Researcher: The target is the bacterial ribosomal silencing factor RsfS, with the sequence MGRITPKRKSGASSASSSALKGAKIRVSRRAVKPAPRKPAPPASQALARDIAGLALTKKAFDVTVMDMRGLSAATDFFVLASAATDIQAKAVVRAIADGLRPKGVRSCHVEGLEHARWILMDYVDVVVHVMQPRVRDYYGLEELWADAPREEVRD

The starting minibinder is MIEREIIISLDNPTEEEIEEAKEKAYEIIPEVEEEEEKRGYRPPLVLVRVHPKEGMVRAIVIFA

Modeller: All structures and binding outcomes here are computed, and none has been tested experimentally.

Researcher: The first mutant is I8L+Y26E+E33R+E36L. Binder I8 rests on target I25, Y26 grazes target R8, and E33 and E36 form salt bridges with target R3 and R29. How does it compare?

Modeller: It underperforms in silico, so the start remains the running best, which only an improvement displaces. The pose shifts, both salt bridges vanish, and L36 only brushes target L144. Removing acids that pair with target arginines may hurt, but no replacement is isolated.

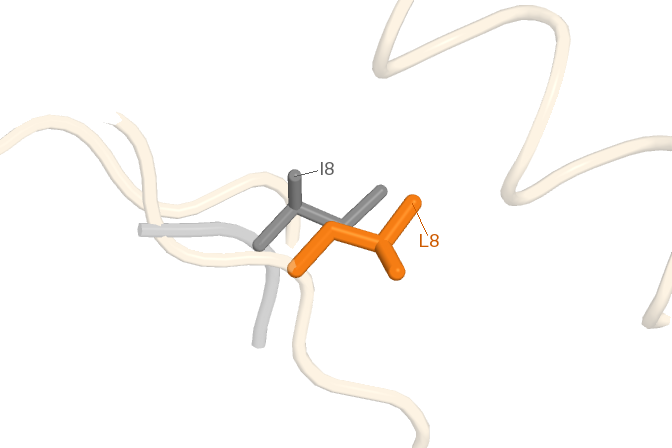
I8L, with the old binder laid onto the new pose, the old side chain gray and the new orange; target residues, otherwise blue, are too distant to draw. Dashes in these pictures mark polar contacts in a single prediction; some don't hold up in repeat predictions, and the text doesn't count them.

Researcher: What about A21E? This alanine in the binder's helix just reaches target L20.

Modeller: Predicted binding is far weaker, and no reliable pose emerges. A larger, charged side chain probably fits poorly beside that leucine.

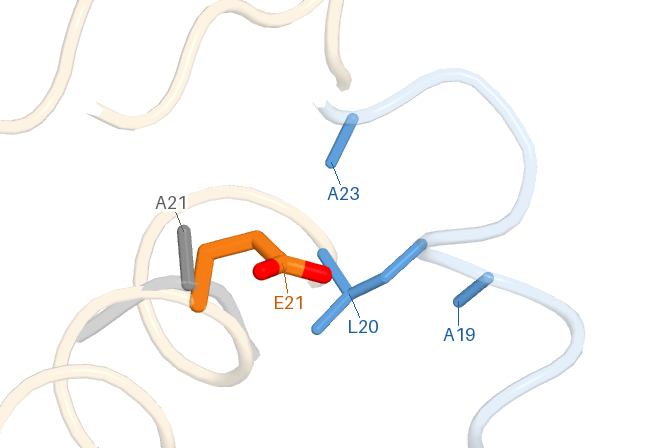
A21E laid onto the earlier pose, with target A19, L20 and A23.

Researcher: E5, in the binder's first strand, makes a backbone hydrogen bond with target S28. What does E5Y do?

Modeller: It is expected to reduce affinity sharply, leaving the pose uncertain. Tyrosine could make the same backbone bond, so its bulk or the lost negative charge may be responsible.

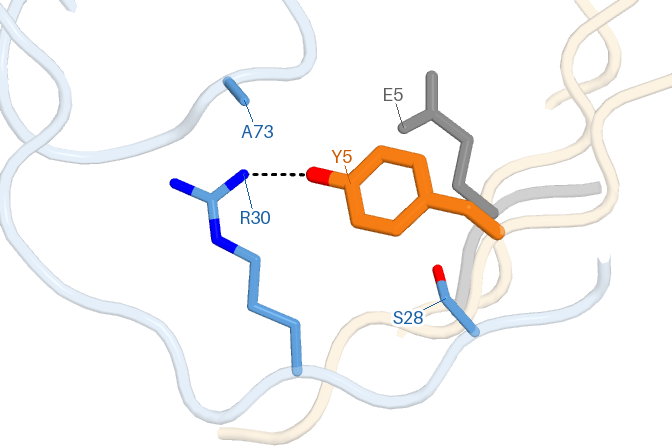
E5Y with target S28, R30 and A73.

Researcher: And I29N, at a binder helix position with no persistent target contact?

Modeller: That mutant underperforms badly in silico and has no dependable pose. The contacts don't explain it, though asparagine suits helices poorly and might disturb the binder's own packing.

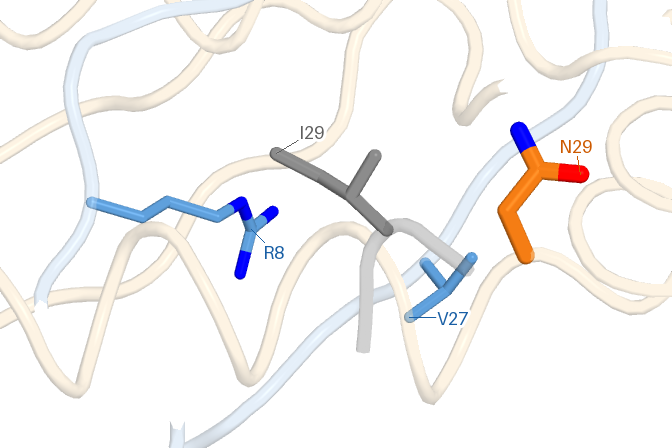
I29N laid onto the earlier pose, with target R8 and V27.

Researcher: Next is I2S+L10F+E33P+A64M. Binder I2 lies against target R29 and A31, L10 against A23 and A64 against L144, while E33 pairs with target R3.

Modeller: Predicted binding is weaker, and the binder cannot be placed with confidence. Serine offers less packing surface, and proline removes a charge and can break a helix, but their effects can't be separated from the rest.

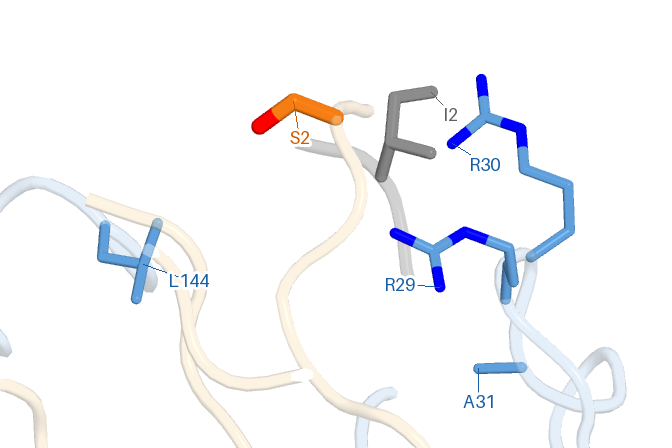
I2S with target R29, R30, A31 and L144.

Researcher: Binder R39 leans on target R29, positive against positive. How does R39K fare?

Modeller: Predicted binding is essentially unchanged, so the start stays. Lysine loses the packing, and binder L10 picks up target L20. The like charges remain close, which may explain why little changes.

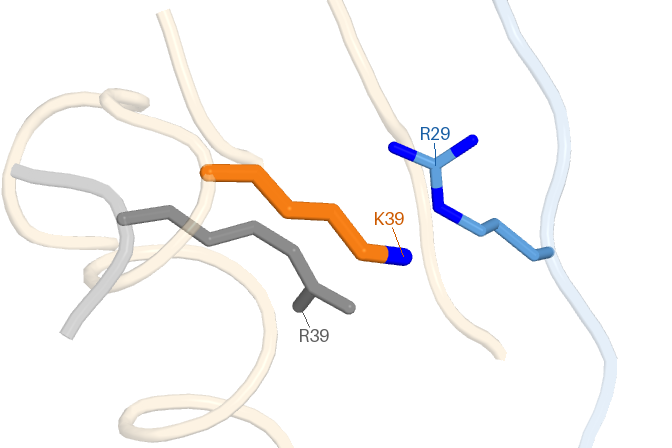
R39K with target R29.

Researcher: V32 in the binder's helix only skims target V27. What happens with V32T?

Modeller: It is expected to reduce affinity, and no convincing pose appears. Threonine has nearly valine's shape, so its hydroxyl may be unwelcome in nonpolar surroundings.

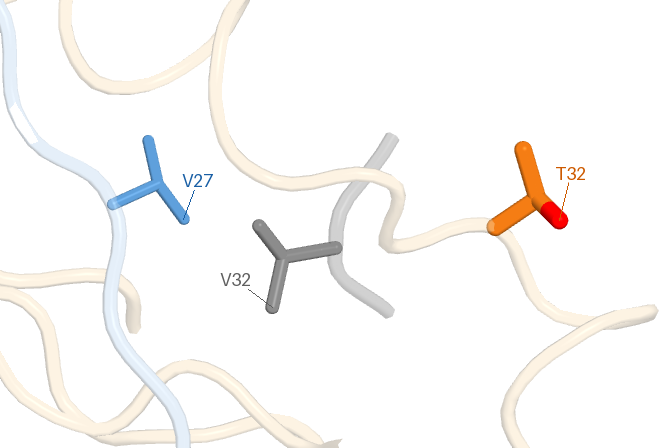
V32T laid onto the earlier pose, with target V27.

Researcher: The binder's M1 sits on target V32 and W145, with a backbone hydrogen bond to V32. What about M1P?

Modeller: This mutant outperforms the start in silico and becomes the running best. Proline keeps both interactions with target V32 but leaves W145, and binder E33 now also packs against target R3. The rigid ring may steady the beginning of the strand.

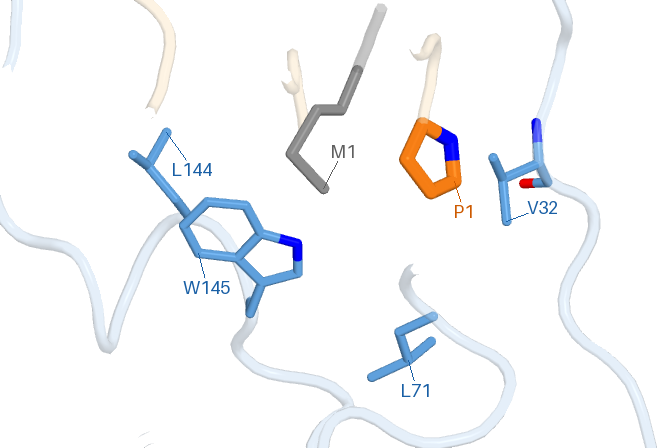
M1P with target V32, L71, L144 and W145.

Researcher: On that background, what does E27T do? The glutamate, in the binder's helix, grazes target A12.

Modeller: It performs about the same in silico and is not kept. Threonine makes no lasting target contact. Binder E33 loses its packing on target R3, while binder K22 escapes a like charge at target R8, so small effects may cancel.

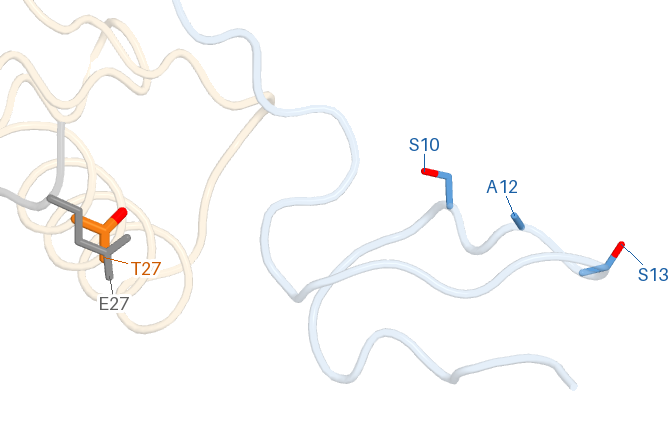
E27T with target S10, A12 and S13.

Researcher: E5R returns to the binder position whose backbone pairs with target S28. How does arginine do?

Modeller: Predicted binding is much weaker, with no trustworthy pose. Both arginine and tyrosine add bulk and remove an acid near target R30, so size, charge or both probably matter.

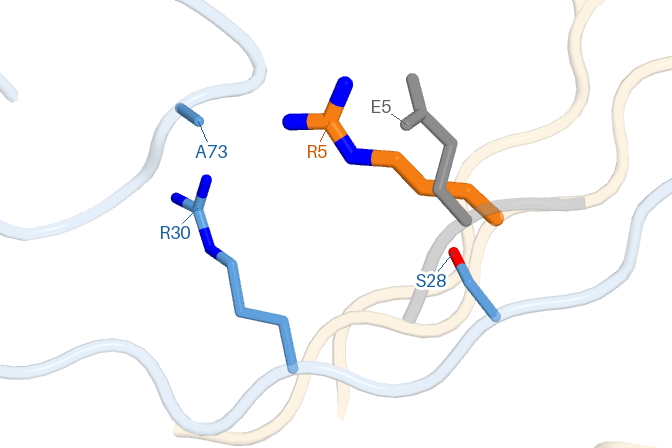
E5R with target S28, R30 and A73.

Researcher: Binder R4 hydrogen bonds to the backbone of target S28 and lies against the similarly charged R29. And R4K?

Modeller: It underperforms the running best in silico. Lysine still touches target R29 but loses the S28 bond, and binder P1 loses its backbone bond to target V32. Binder E5 gains a salt bridge with target R30, yet arginine's broader hydrogen-bonding group seems to serve this strand better.

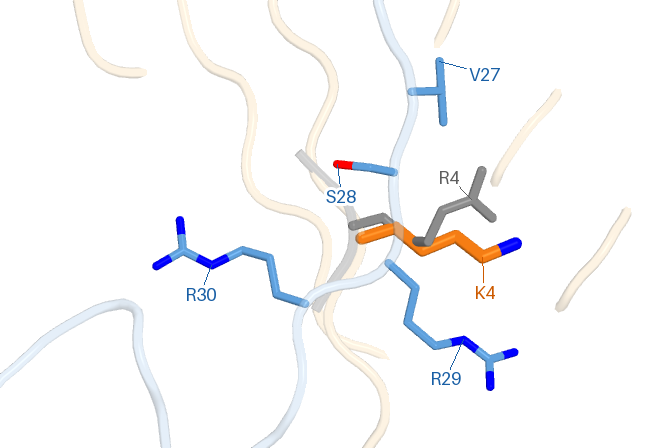
R4K with target V27, S28, R29 and R30.

Researcher: Now E17S+E23Y+P44I+L45Q. Binder E17 brushes target A19 and L20, E23 has no stable contact, and P44 grazes target R3 and I4. Binder L45 nestles among target I4, F78, H129 and W145.

Modeller: The combination is expected to reduce affinity. S17 meets target A19, Y23 reaches K7 and R8, and I44 finds L144, but Q45 trades leucine's partners for target L120. A polar amide in that largely hydrophobic patch is a plausible cost, though it isn't tested alone.

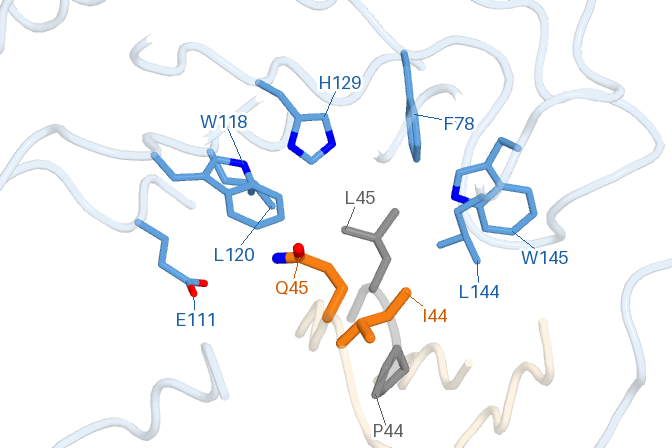
L45Q and P44I with target F78, W118, L120, H129, L144 and W145.

Researcher: What about I29V+P30G+E37D+P43F? Binder I29 and P30 lightly touch target R3, E37 has no steady partner, and loop residue P43 rests on target M1.

Modeller: Predicted binding is stronger, making this the running best. V29, G30 and D37 form no regular target contacts, while F43 settles against target W118, Y139, L141 and L144. The first strand also shifts, with binder E3 taking over the backbone bond to target V32. Covering that hydrophobic patch may help, but phenylalanine can't take sole credit.

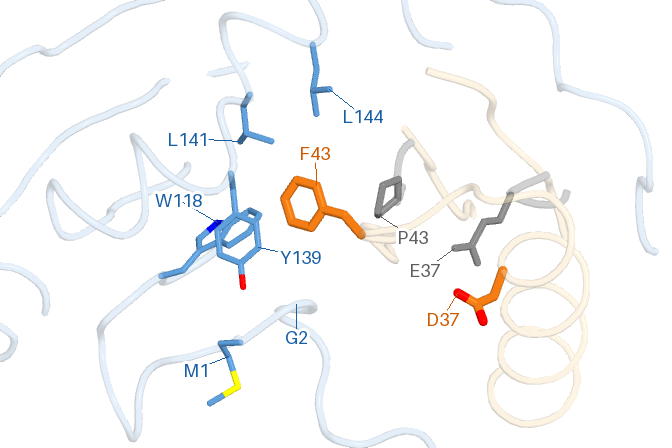
P43F and E37D with target M1, W118, Y139, L141 and L144.

Researcher: L47, in the binder's second strand, packs against target L120. What does L47P do?

Modeller: It underperforms severely in silico, and the pose becomes unreliable. Proline has less hydrophobic reach and no backbone NH, so it probably disrupts both the contact and the binder's sheet.

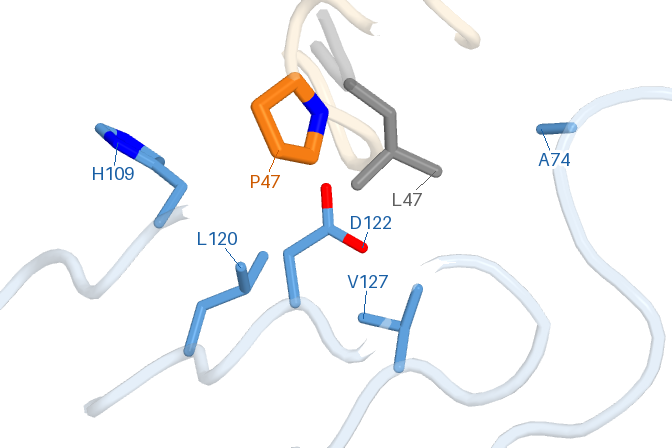
L47P with target A74, L120, D122 and V127.

Researcher: Consider R4Y+E20D+Y26L+I62A. Binder R4 bonds to the backbone of target S28, while E20, Y26 and I62 lie against target L20, R8 and W145, respectively.

Modeller: Predicted binding is weaker. Y4 bonds to target R29 instead, D20 moves to A19, L26 loses contact and A62 hardly reaches W145. The first strand returns to its earlier pairing. Reduced cover on the target tryptophan may contribute, but the replacements are confounded.

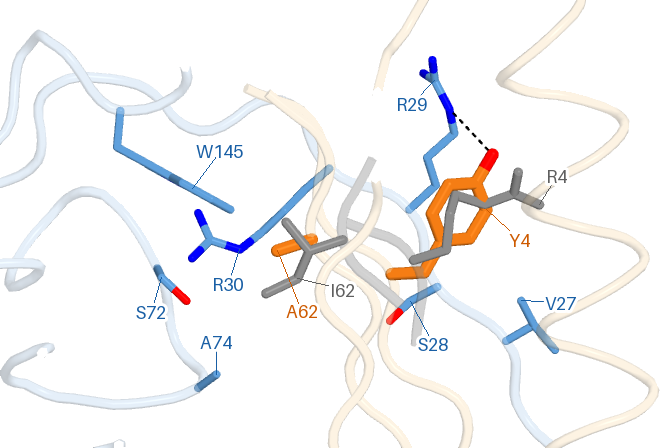
R4Y and I62A with target S28, R29, A74 and W145.

Researcher: I60, in the binder's third strand, rests on target A74. How about I60R?

Modeller: It is expected to reduce affinity greatly. Arginine touches target A73 and A74, and again the first strand reverts, with binder P1 leaving target L144 and W145. A long, charged side chain seems ill suited to these small nonpolar residues.

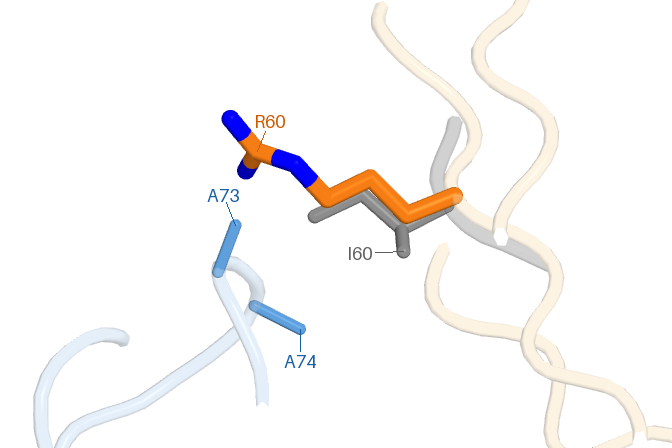
I60R with target A73 and A74.

Researcher: Next, R4Y+S9E+E33I+F43M. Binder R4 and S9 bond to the target backbone at S28 and K24, E33 pairs with target R3, and F43 covers target W118, Y139, L141 and L144.

Modeller: The mutant underperforms in silico. E9 keeps its backbone bond and adds a salt bridge with target R26, but Y4 switches to R29, I33 gives up R3, and M43 retains only Y139 and L144. The losses apparently outweigh the new charge pair, though none is isolated.

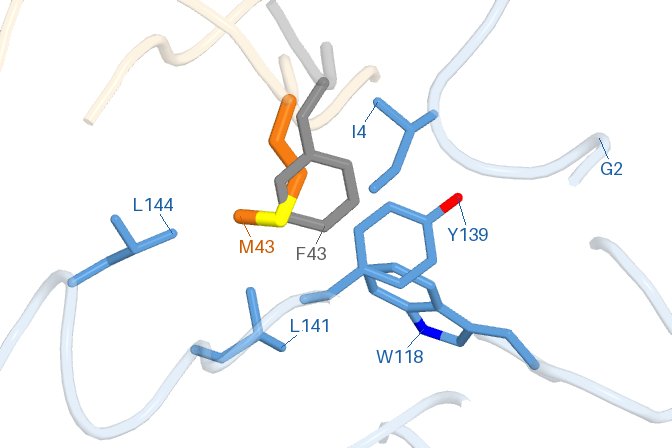
F43M with target W118, Y139, L141 and L144.

Researcher: And P44I alone? This proline in the binder's second strand currently lies against target R3.

Modeller: It is expected to enhance affinity greatly and becomes the running best. Isoleucine packs on target L144, while binder F43 leaves target W118, Y139 and L141. Isoleucine favors strands and restores a backbone NH, so it may improve both structure and packing. Its earlier appearance came with other replacements and a different background, which may have masked the benefit.

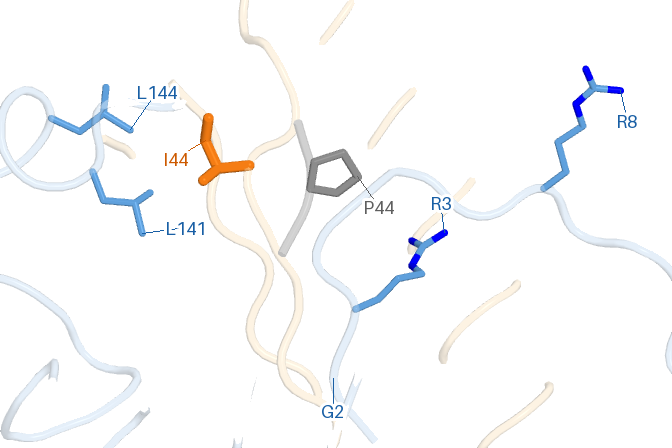
P44I with target R3, L141 and L144.

Researcher: Binder R49 forms a salt bridge with target D122, bonds to the backbones of A74 and V124, and packs on V124. What does R49Y do?

Modeller: Predicted binding is far weaker. Tyrosine hydrogen bonds to target A74 and D122 and still touches V124, but the salt bridge and the V124 backbone bond are gone. A neutral hydroxyl evidently stands in poorly for arginine's charge and hydrogen-bond donors.

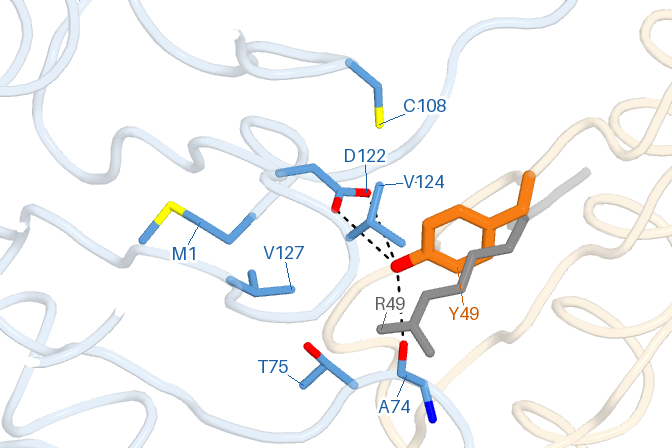
R49Y with target A74, D122 and V124.

Researcher: Which design is best overall?

Modeller: The one carrying M1P+I29V+P30G+E37D+P43F+P44I. It far outperforms the start in silico and has a confidently predicted interface. Its sequence is PIEREIIISLDNPTEEEIEEAKEKAYEIVGEVEEEEDKRGYRFILVLVRVHPKEGMVRAIVIFA

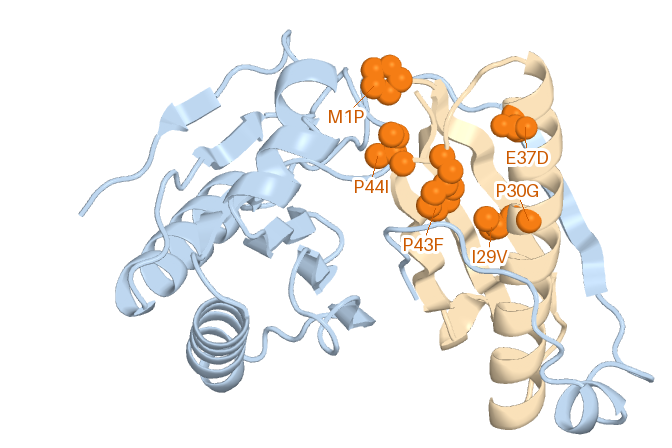
The final complex, with the target pale blue, the binder pale orange and side chains that differ from the start as orange spheres.

Researcher: What does this target want from a binder?

Modeller: The predictions favor hydrophobic cover for target L144 and W145, supplied by binder P1, I44, I62 and A64, with isoleucine much preferred to proline at 44. They also favor nonpolar side chains at binder 47, against target L120, and 60, against target A74. Binder 49 wants arginine to engage target D122 and the nearby backbone.

Backbone pairing joins binder E3 to target V32, and binder V46 and V48 to target R3 and M1. Binder F43 ends up against target R3 and T5, so its earlier aromatic contacts appear dispensable. Acids at binder 33 and 35 meet target R3 and R29, while binder E16, E17 and E20 lie along target A19.

The predictions favor keeping binder R4 and E5, and avoiding proline at 47, tyrosine at 49, charge at 21 or 60, and polar replacements at 29 or 32. Even positions with little target contact can matter.